Student: The target is an archaeal Roadblock/LAMTOR2 domain-containing protein: MSEVKEIKKARQNLKKTLRALVESDDNLLGALLVDSRPGMSAGMPLSSYIRDEESKVGPSGGRKDILGGTILEARDKIKRLSDKDRLNLGDLKRSMIEGKNGLSILIPLPEAEAILLIWGGKKTNVGFVYTVLRNLAEKISDLTMKAA

The starting nanobody, numbered sequentially along its chain, is: QVQLQESGGGLVQAGGSLRLSCAASGGISSSYAMGWFRQAPGKEREFVAASWLSGGITYYADSVRGRFTISRDNAKNTVYLEMNSLKPEDTAVYYCAAGQDFYPKGVVGDDDDFWGQGTQVTVSS

Co-folded model of the target and the binder:
Amino acid sequence: MSEVKEIKKARQNLKKTLRALVESDDNLLGALLVDSRPGMSAGMPLSSYIRDEESKVGPSGGRKDILGGTILEARDKIKRLSDKDRLNLGDLKRSMIEGKNGLSILIPLPEAEAILLIWGGKKTNVGFVYTVLRNLAEKISDLTMKAA
Amino acid sequence: QVQLQESGGGLVQAGGSLRLSCAASGGISSSYAMGWFRQAPGKEREFVAASWLSGGITYYADSVRGRFTISRDNAKNTVYLEMNSLKPEDTAVYYCAAGQDFYPKGVVGDDDDFWGQGTQVTVSS
């Protein structure tokens, strides 16, 4: 059926796009897309690309499933700062967490009802990553809607 | 090569229970999830439940909230779906799946996913 083939193509393209995102900077280590629909599947990993190399940064043992709940909680708490009765920043577009060993960027994809998390080491070029995200976030959102 | 074999389906009255099993052979990466999808006649295949083998964290479709439980036996490379309080709308072919990516639409994957042949569950009113 042509719809089945379109879904499979979108899934393949989504995987390729996440890989291209991570590989756009040698210091990026992984990308994870999780379901953000309210309910029993909230936080479920949908797609990911994680480099096969040892690093202090990233989910221990490749356990991407442990991140989903935390991503949702972080999105909710950070979004509250954007509320009208706080900073009044409008809808959350993205948030960055910078730590001693590296960084992560959380990007809500509201049309796809998903959240993208990317992470990398401390030498990650944040400005360049934002430029790449500006070019790819809508594509990832569109592919996620078709794939999920 | 990984192969998945479902068992445990059958006919049951509404309100009853069934336990499905899915045995995996051929070795599955610890990064792979295992889970269940179902397809009723004339409908698209839909997600039911998933568990990541390495972490044991579980996810469910809202339609089975509180009634179904996914679990695993690591020694046997087997995952289970305990189905309680069954309803006629749960009637479907239930498929076991394994993969790194799980999507709410249960389209049969190409290269990265493994699927079983399916087991019929029929819930009579």
């Amino acid at each position: 059926m042509s719809e089945v083939k379109e879904i499979k193509k979108a899934r393949q393209n989504l995987k390729k796009t996440l890989r291209a995102l991570v590989e756009s900077d040698d210091n990026l280590l992984g990308a994870l897309l999780v379901d953000s629909r309210p309910g029993m599947s909230a936080g479920m990993p949908l797609s990911s690309y994680i480099r096969d190399e040892e690093s202090k940064v990233g989910p221990s043992g490749g356990r991407k499933d442990i991140l989903g709940g935390t991503i949702l909680e972080a999105r909710d708490k950070i979004k509250r700062l954007s509320d009208k009765d706080r900073l009044n920043l409008g809808d959350l577009k993205r948030s960055m967490i910078e730590g001693k060993n590296g960084l992560s960027i959380l990007i809500p994809l509201p049309e796809a009802e998903a959240i993208l998390l990317i992470w990398g080491g401390k030498k990650t070029n944040v400005g360049f990553v934002y430029t790449v995200l500006r070019n790819l976030a809508e594509k990832i959102s569109d592919l996620t809607m078709k794939a999920a | 090569q990984v192969q998945l074999q479902e068992s445990g389906g059958g006919l049951v009255q509404a309100g009853g229970s069934l336990r499905l099993s899915c045995a995996a052979s051929g070795g599955i990466s610890s990064s792979y999830a295992m889970g269940w999808f179902r397809q009723a006649p004339g409908k698209e295949r839909e997600f039911v439940a998933a568990s990541w083998l390495s972490g044991g964290i579980t996810y469910y479709a809202d339609s089975v909230r509180g009634r179904f439980t996914i679990s695993r036996d690591n020694a046997k490379n087997t995952v289970y779906l305990e189905m309680n309080s069954l309803k006629p709308e749960d009637t479907a072919v239930y498929y076991c799946a394994a993969g790194q990516d799980f999507y709410p639409k249960g389209v049969v994957g190409d290269d990265d996913d493994f699927w079983g042949q399916g087991t019929q569950v029929t819930v009579s009113s």

Tutor: Every structure and every effect on binding here comes from calculation rather than experiment.

Student: What do I57S and G109P do to the nanobody?

Tutor: Predicted affinity rises, and this mutant becomes the running best. In CDR2, I57 rests against the target's D65 and I66. Serine gives up I66 but hydrogen-bonds to both the side chain and backbone of D65, so a small polar residue seems to suit this spot. P109, in CDR3, only grazes the target's K8 and R11. The pair arrives together, so neither gets sole credit.

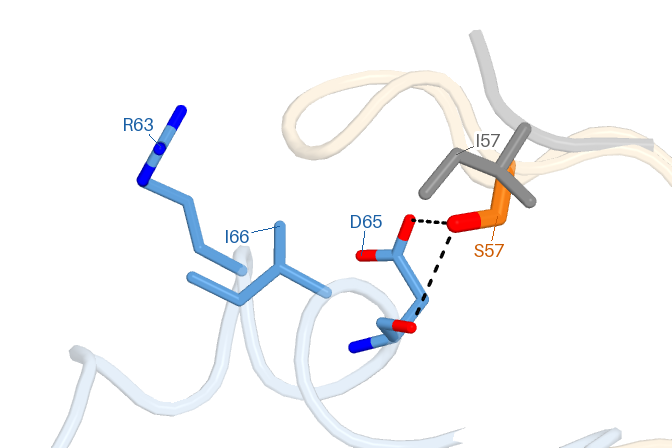
I57S beside target R63, D65 and I66, with the old side chain gray, the new one orange and target residues blue. The close-ups each come from a single predicted structure, whose polar contacts are dashed; only those that persist from model to model count as bonds in the text.

Student: Building on that, what about Y103W and V107G in CDR3?

Tutor: The mutant ranks better and takes over as the running best. Y103 lies against the target's R11, L46 and A147. Tryptophan keeps those and also reaches L14, T144 and A148, suggesting that its larger ring fills this partly hydrophobic site more fully. Position 107 has no lasting contact before or after.

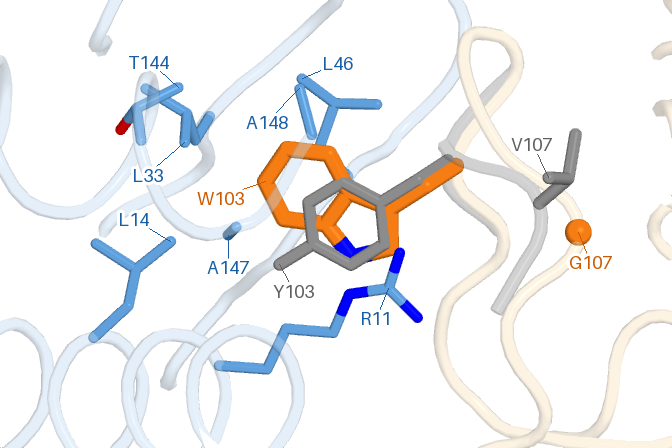
Y103W and V107G, with target R11, L14, L46, T144, A147 and A148.

Student: How do Y59K and P109Q fare?

Tutor: Predicted binding is sharply reduced. Y59 in CDR2 covers the target's S41, G43, M44 and P45 and hydrogen-bonds to the G43 backbone. Lysine bonds to the A42 backbone instead and retains only S41 and M44, while nearby nanobody residues lose hydrogen bonds to target M40 and D65. A flexible chain probably cannot replace the flat ring. Position 109 barely reaches target K8 either way.

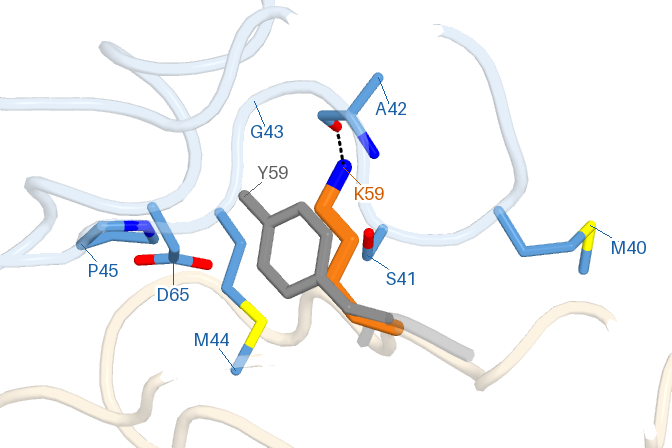
Y59K against the target loop from M40 to P45.

Student: And G55D with F102W?

Tutor: The calculation strongly disfavors them. The backbones of G55 and G56 in CDR2 hydrogen-bond to the target's D65, and both bonds vanish. Aspartate may distort the glycine-rich turn or repel D65. In CDR3, either ring at 102 leans on target M44, though the bulkier one could contribute to the loss.

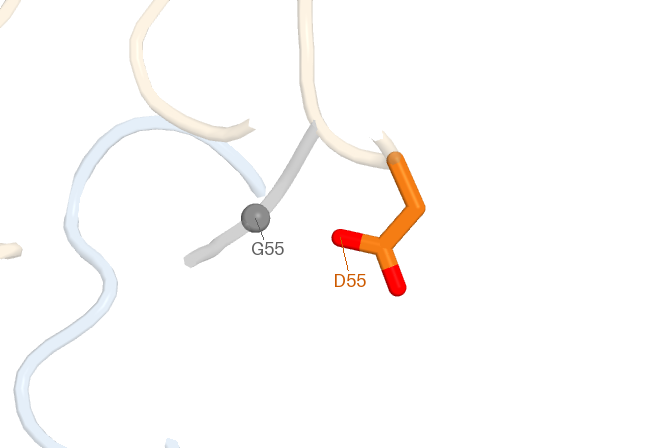
G55D, with the old binder laid onto the new pose and no target residue near enough to draw.

Student: What happens with W52Y and W103V?

Tutor: Predicted affinity falls steeply. At 52 in CDR2, tyrosine keeps the target's P45 and D65 but loses M44. Valine at 103 retains only target R11 and A148, abandoning L14, L46, T144 and A147. Both side chains shrink, so lost packing is the likely cause.

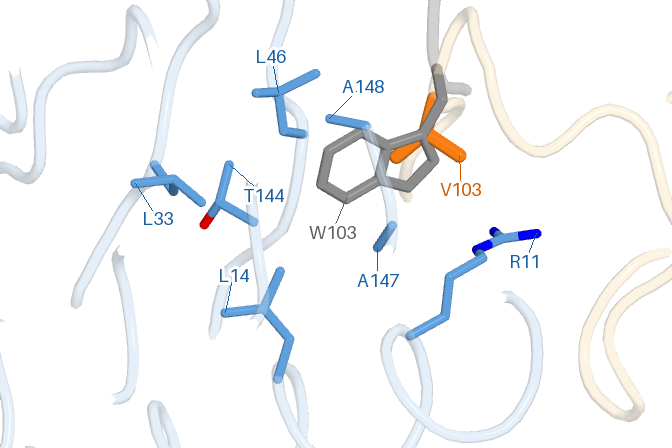
W103V near target R11, L14, L46, T144, A147 and A148.

Student: What about P104Q and D111Y in CDR3?

Tutor: This mutant ranks far worse. P104 nestles among the target's D35, S41, M44 and L46. Glutamine hydrogen-bonds to S41 and touches R37, but leaves the hydrophobic M44 and L46. Tyrosine at 111 forfeits a salt bridge to target K8 and finds no stable partner. Either loss could matter.

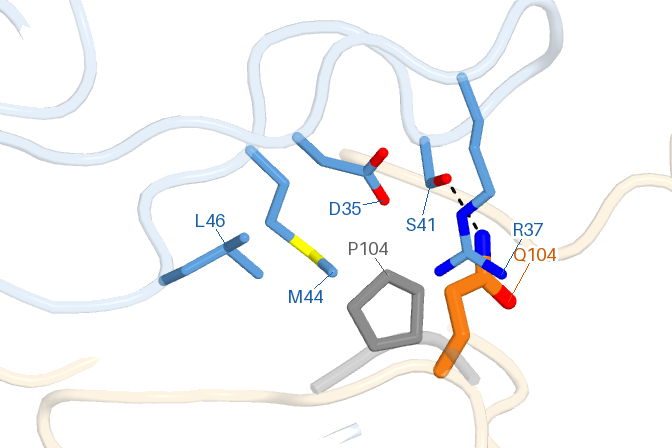
P104Q with target D35, R37, S41, M44 and L46.

Student: Suppose we take P104I with K105Y?

Tutor: They are expected to hurt considerably. Of proline's target contacts, isoleucine keeps only M44, so hydrophobicity alone seems insufficient; proline's ring may also shape CDR3. Tyrosine at 105 gains a hydrogen bond to target D35 and contact with L46, but loses lysine's salt bridge to target E113.

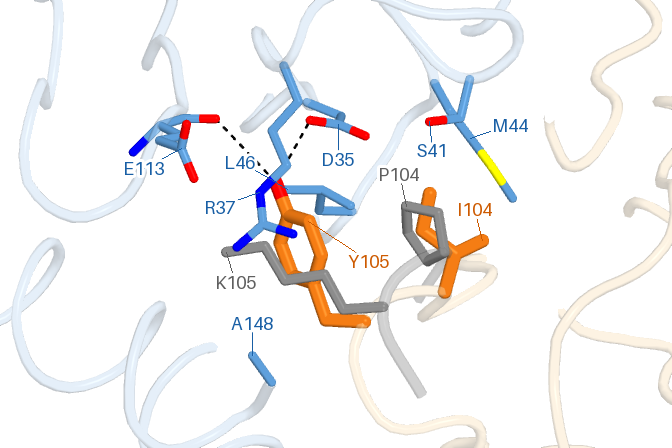
P104I and K105Y among target D35, R37, S41, M44, L46 and E113.

Student: How about K105E and D111N?

Tutor: Predicted binding is reduced. K105 sits near the target's like-charged R37, and glutamate turns that into a salt bridge, at the price of the one to E113. Neutral N111 loses the bridge to target K8, merely brushing K8 and Q12. That may be the costlier substitution, but neither is isolated.

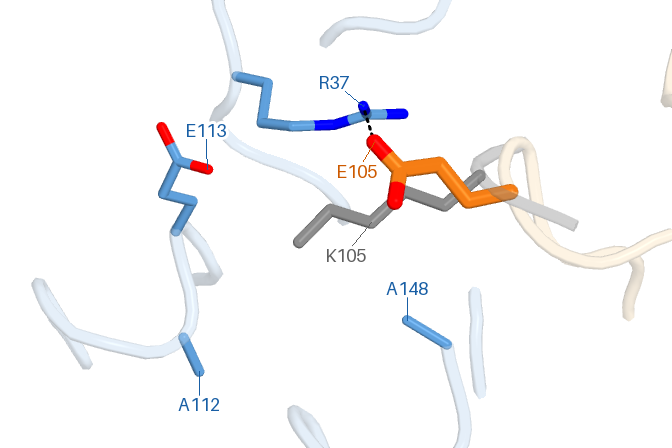
K105E near target R37, E113 and A148.

Student: And D101Y with K105D?

Tutor: Predicted binding is essentially unchanged, so the running best stays. In CDR3, D101 touches the target's L46 and S47 and forms a salt bridge with K64. Tyrosine trades that bridge for broader packing and hydrogen bonds to target S48. D105 pairs with target R37 instead of E113, while the nanobody's D112 loses its bridge to target K15. Gains and losses plausibly cancel.

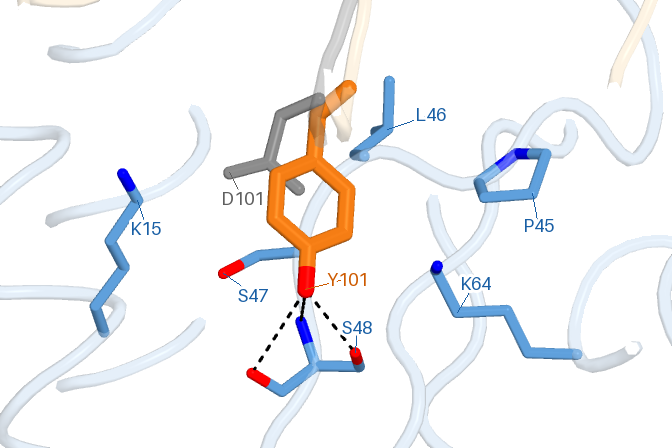
D101Y with target K15, P45, L46, S47, S48 and K64.

Student: What do K105N and D112Q give?

Tutor: The mutant ranks about level and is not kept. N105 hydrogen-bonds to the target's R37, giving up the E113 bridge. At 112, the salt bridge with target K15 becomes a hydrogen bond. Neutral polar groups appear to be adequate stand-ins here, at least together.

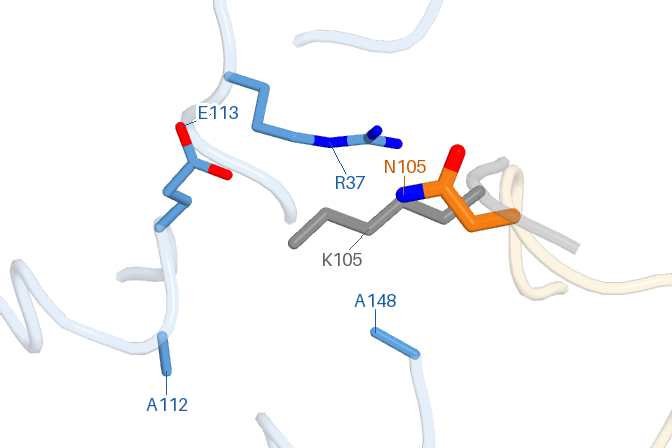
K105N near target R37, E113 and A148.

Student: What is the effect of I28L and G106Y?

Tutor: Predicted binding is improved, making this the running best. G106 in CDR3 has no consistent contact, whereas tyrosine packs against the target's I7 and hydrogen-bonds to R11 through its own backbone. The nanobody's D101 also gains hydrogen bonds to target S48, although K105 loses its contacts. Position 28 in CDR1 stays off the interface, which points to Y106 without proving it.

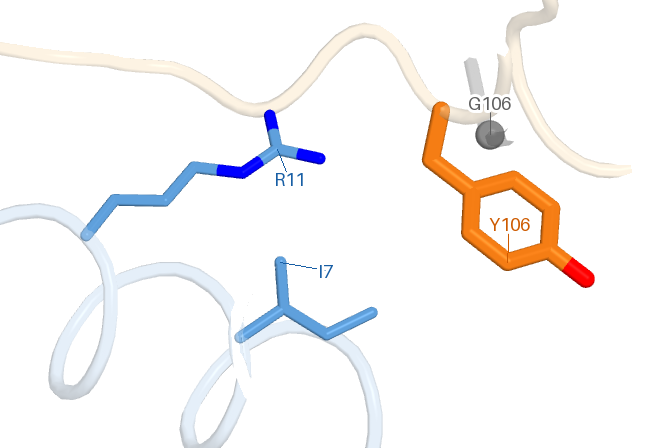
G106Y beside target I7 and R11.

Student: From there, what about W103Y and G107S?

Tutor: Predicted affinity drops a long way. Tyrosine keeps tryptophan's hydrogen bond to the target's L46 backbone but no longer reaches L14 or T144, and the nanobody's D101 loses its bonds to target S48. This again suggests that 103 needs the larger ring. S107 makes no lasting contact, but replacing glycine could restrict the loop.

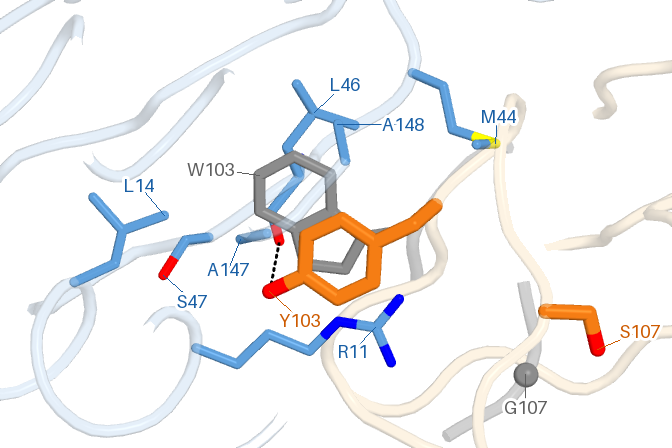
W103Y and G107S, with target R11, L14, L46, A147 and A148.

Student: How do P104A and D112S compare with the running best?

Tutor: They rank much worse. Alanine loses proline's hold on the target's S41, M44 and L46, and serine, unlike the earlier glutamine, keeps no link to target K15. Every mutant lacking P104 does badly, which suggests proline matters, though each carries a second substitution.

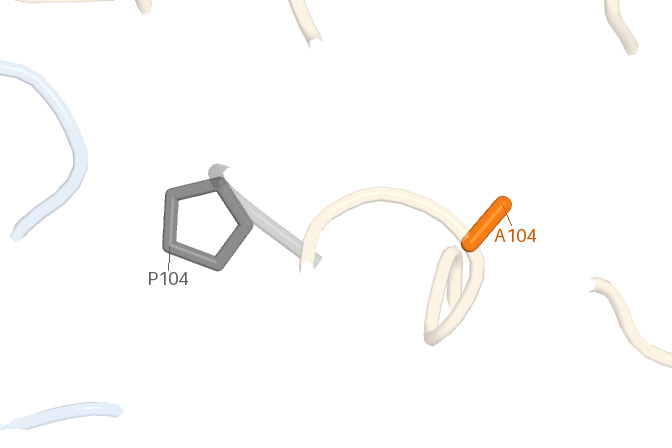
P104A, with the old binder laid onto the new pose and no target residue within drawing range.

Student: And F102Y with Y106L?

Tutor: Both together are heavily disfavored by the calculation. In the running best, F102 makes a backbone-to-backbone hydrogen bond with the target's P45; tyrosine loses it and rests on M44. L106 still touches target I7 but drops the bond to R11, which the nanobody's V108 picks up. D101 again loses its bonds to target S48. CDR3 may be shifting, but the contacts do not single out a cause.

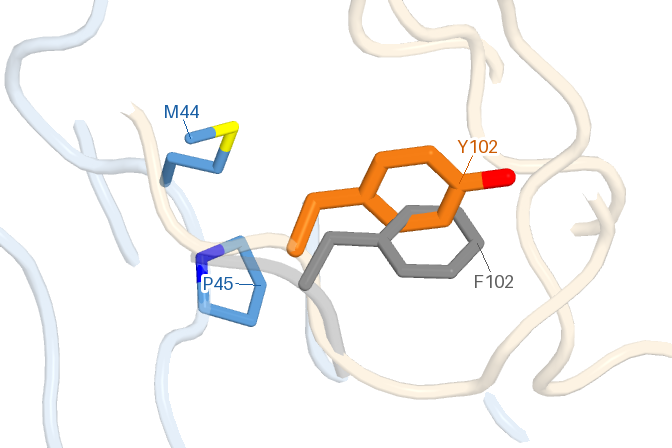
F102Y beside target M44 and P45.

Student: What about D101N and Y106D?

Tutor: Predicted affinity holds about steady, and the running best stands. N101 keeps its packing and a hydrogen bond to the target's S48, but loses the K64 salt bridge. D106 gives up target I7 and forms a salt bridge with R11, which may compensate. So 106 need not be aromatic.

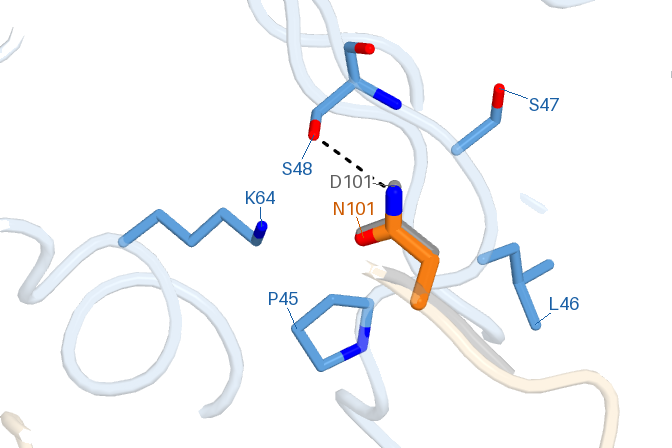
D101N with target P45, L46, S47, S48 and K64.

Student: Which design comes out best overall?

Tutor: The one carrying I28L, I57S, Y103W, G106Y, V107G and G109P. It ranks far better than the start, with a confidently predicted interface: QVQLQESGGGLVQAGGSLRLSCAASGGLSSSYAMGWFRQAPGKEREFVAASWLSGGSTYYADSVRGRFTISRDNAKNTVYLEMNSLKPEDTAVYYCAAGQDFWPKYGVPDDDDFWGQGTQVTVSS

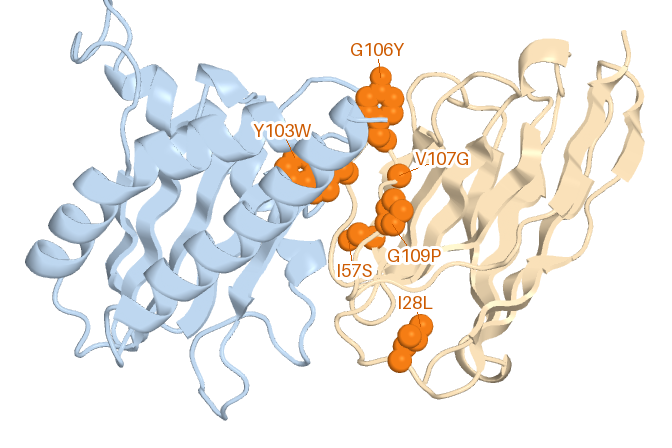
The final complex, with the target pale blue, the binder pale orange and side chains that differ from the start as orange spheres.

Student: What does this target want from a binder?

Tutor: The predictions favor aromatic W52 and Y59 over the target's M44 and P45, with framework Y60, D62 and R65 holding target M40. Around target D65, they favor a glycine turn at 55 and 56 and a small hydrogen-bonding residue at 57.

In CDR3, they favor phenylalanine at 102, tryptophan at 103 reaching target L14, L46 and T144, and proline at 104 against target M44 and L46. Position 106 does well engaging target R11, as tyrosine or aspartate. Positions 101 and 112 suit side chains that bond to target S48 and K15 respectively, and 105 can accept aspartate or asparagine.

Since substitutions come in pairs, the warnings are inferences: avoid shrinking the rings at 52 or 103, putting lysine at 59 or aspartate at 55, enlarging F102, replacing P104, or removing the charge at 111.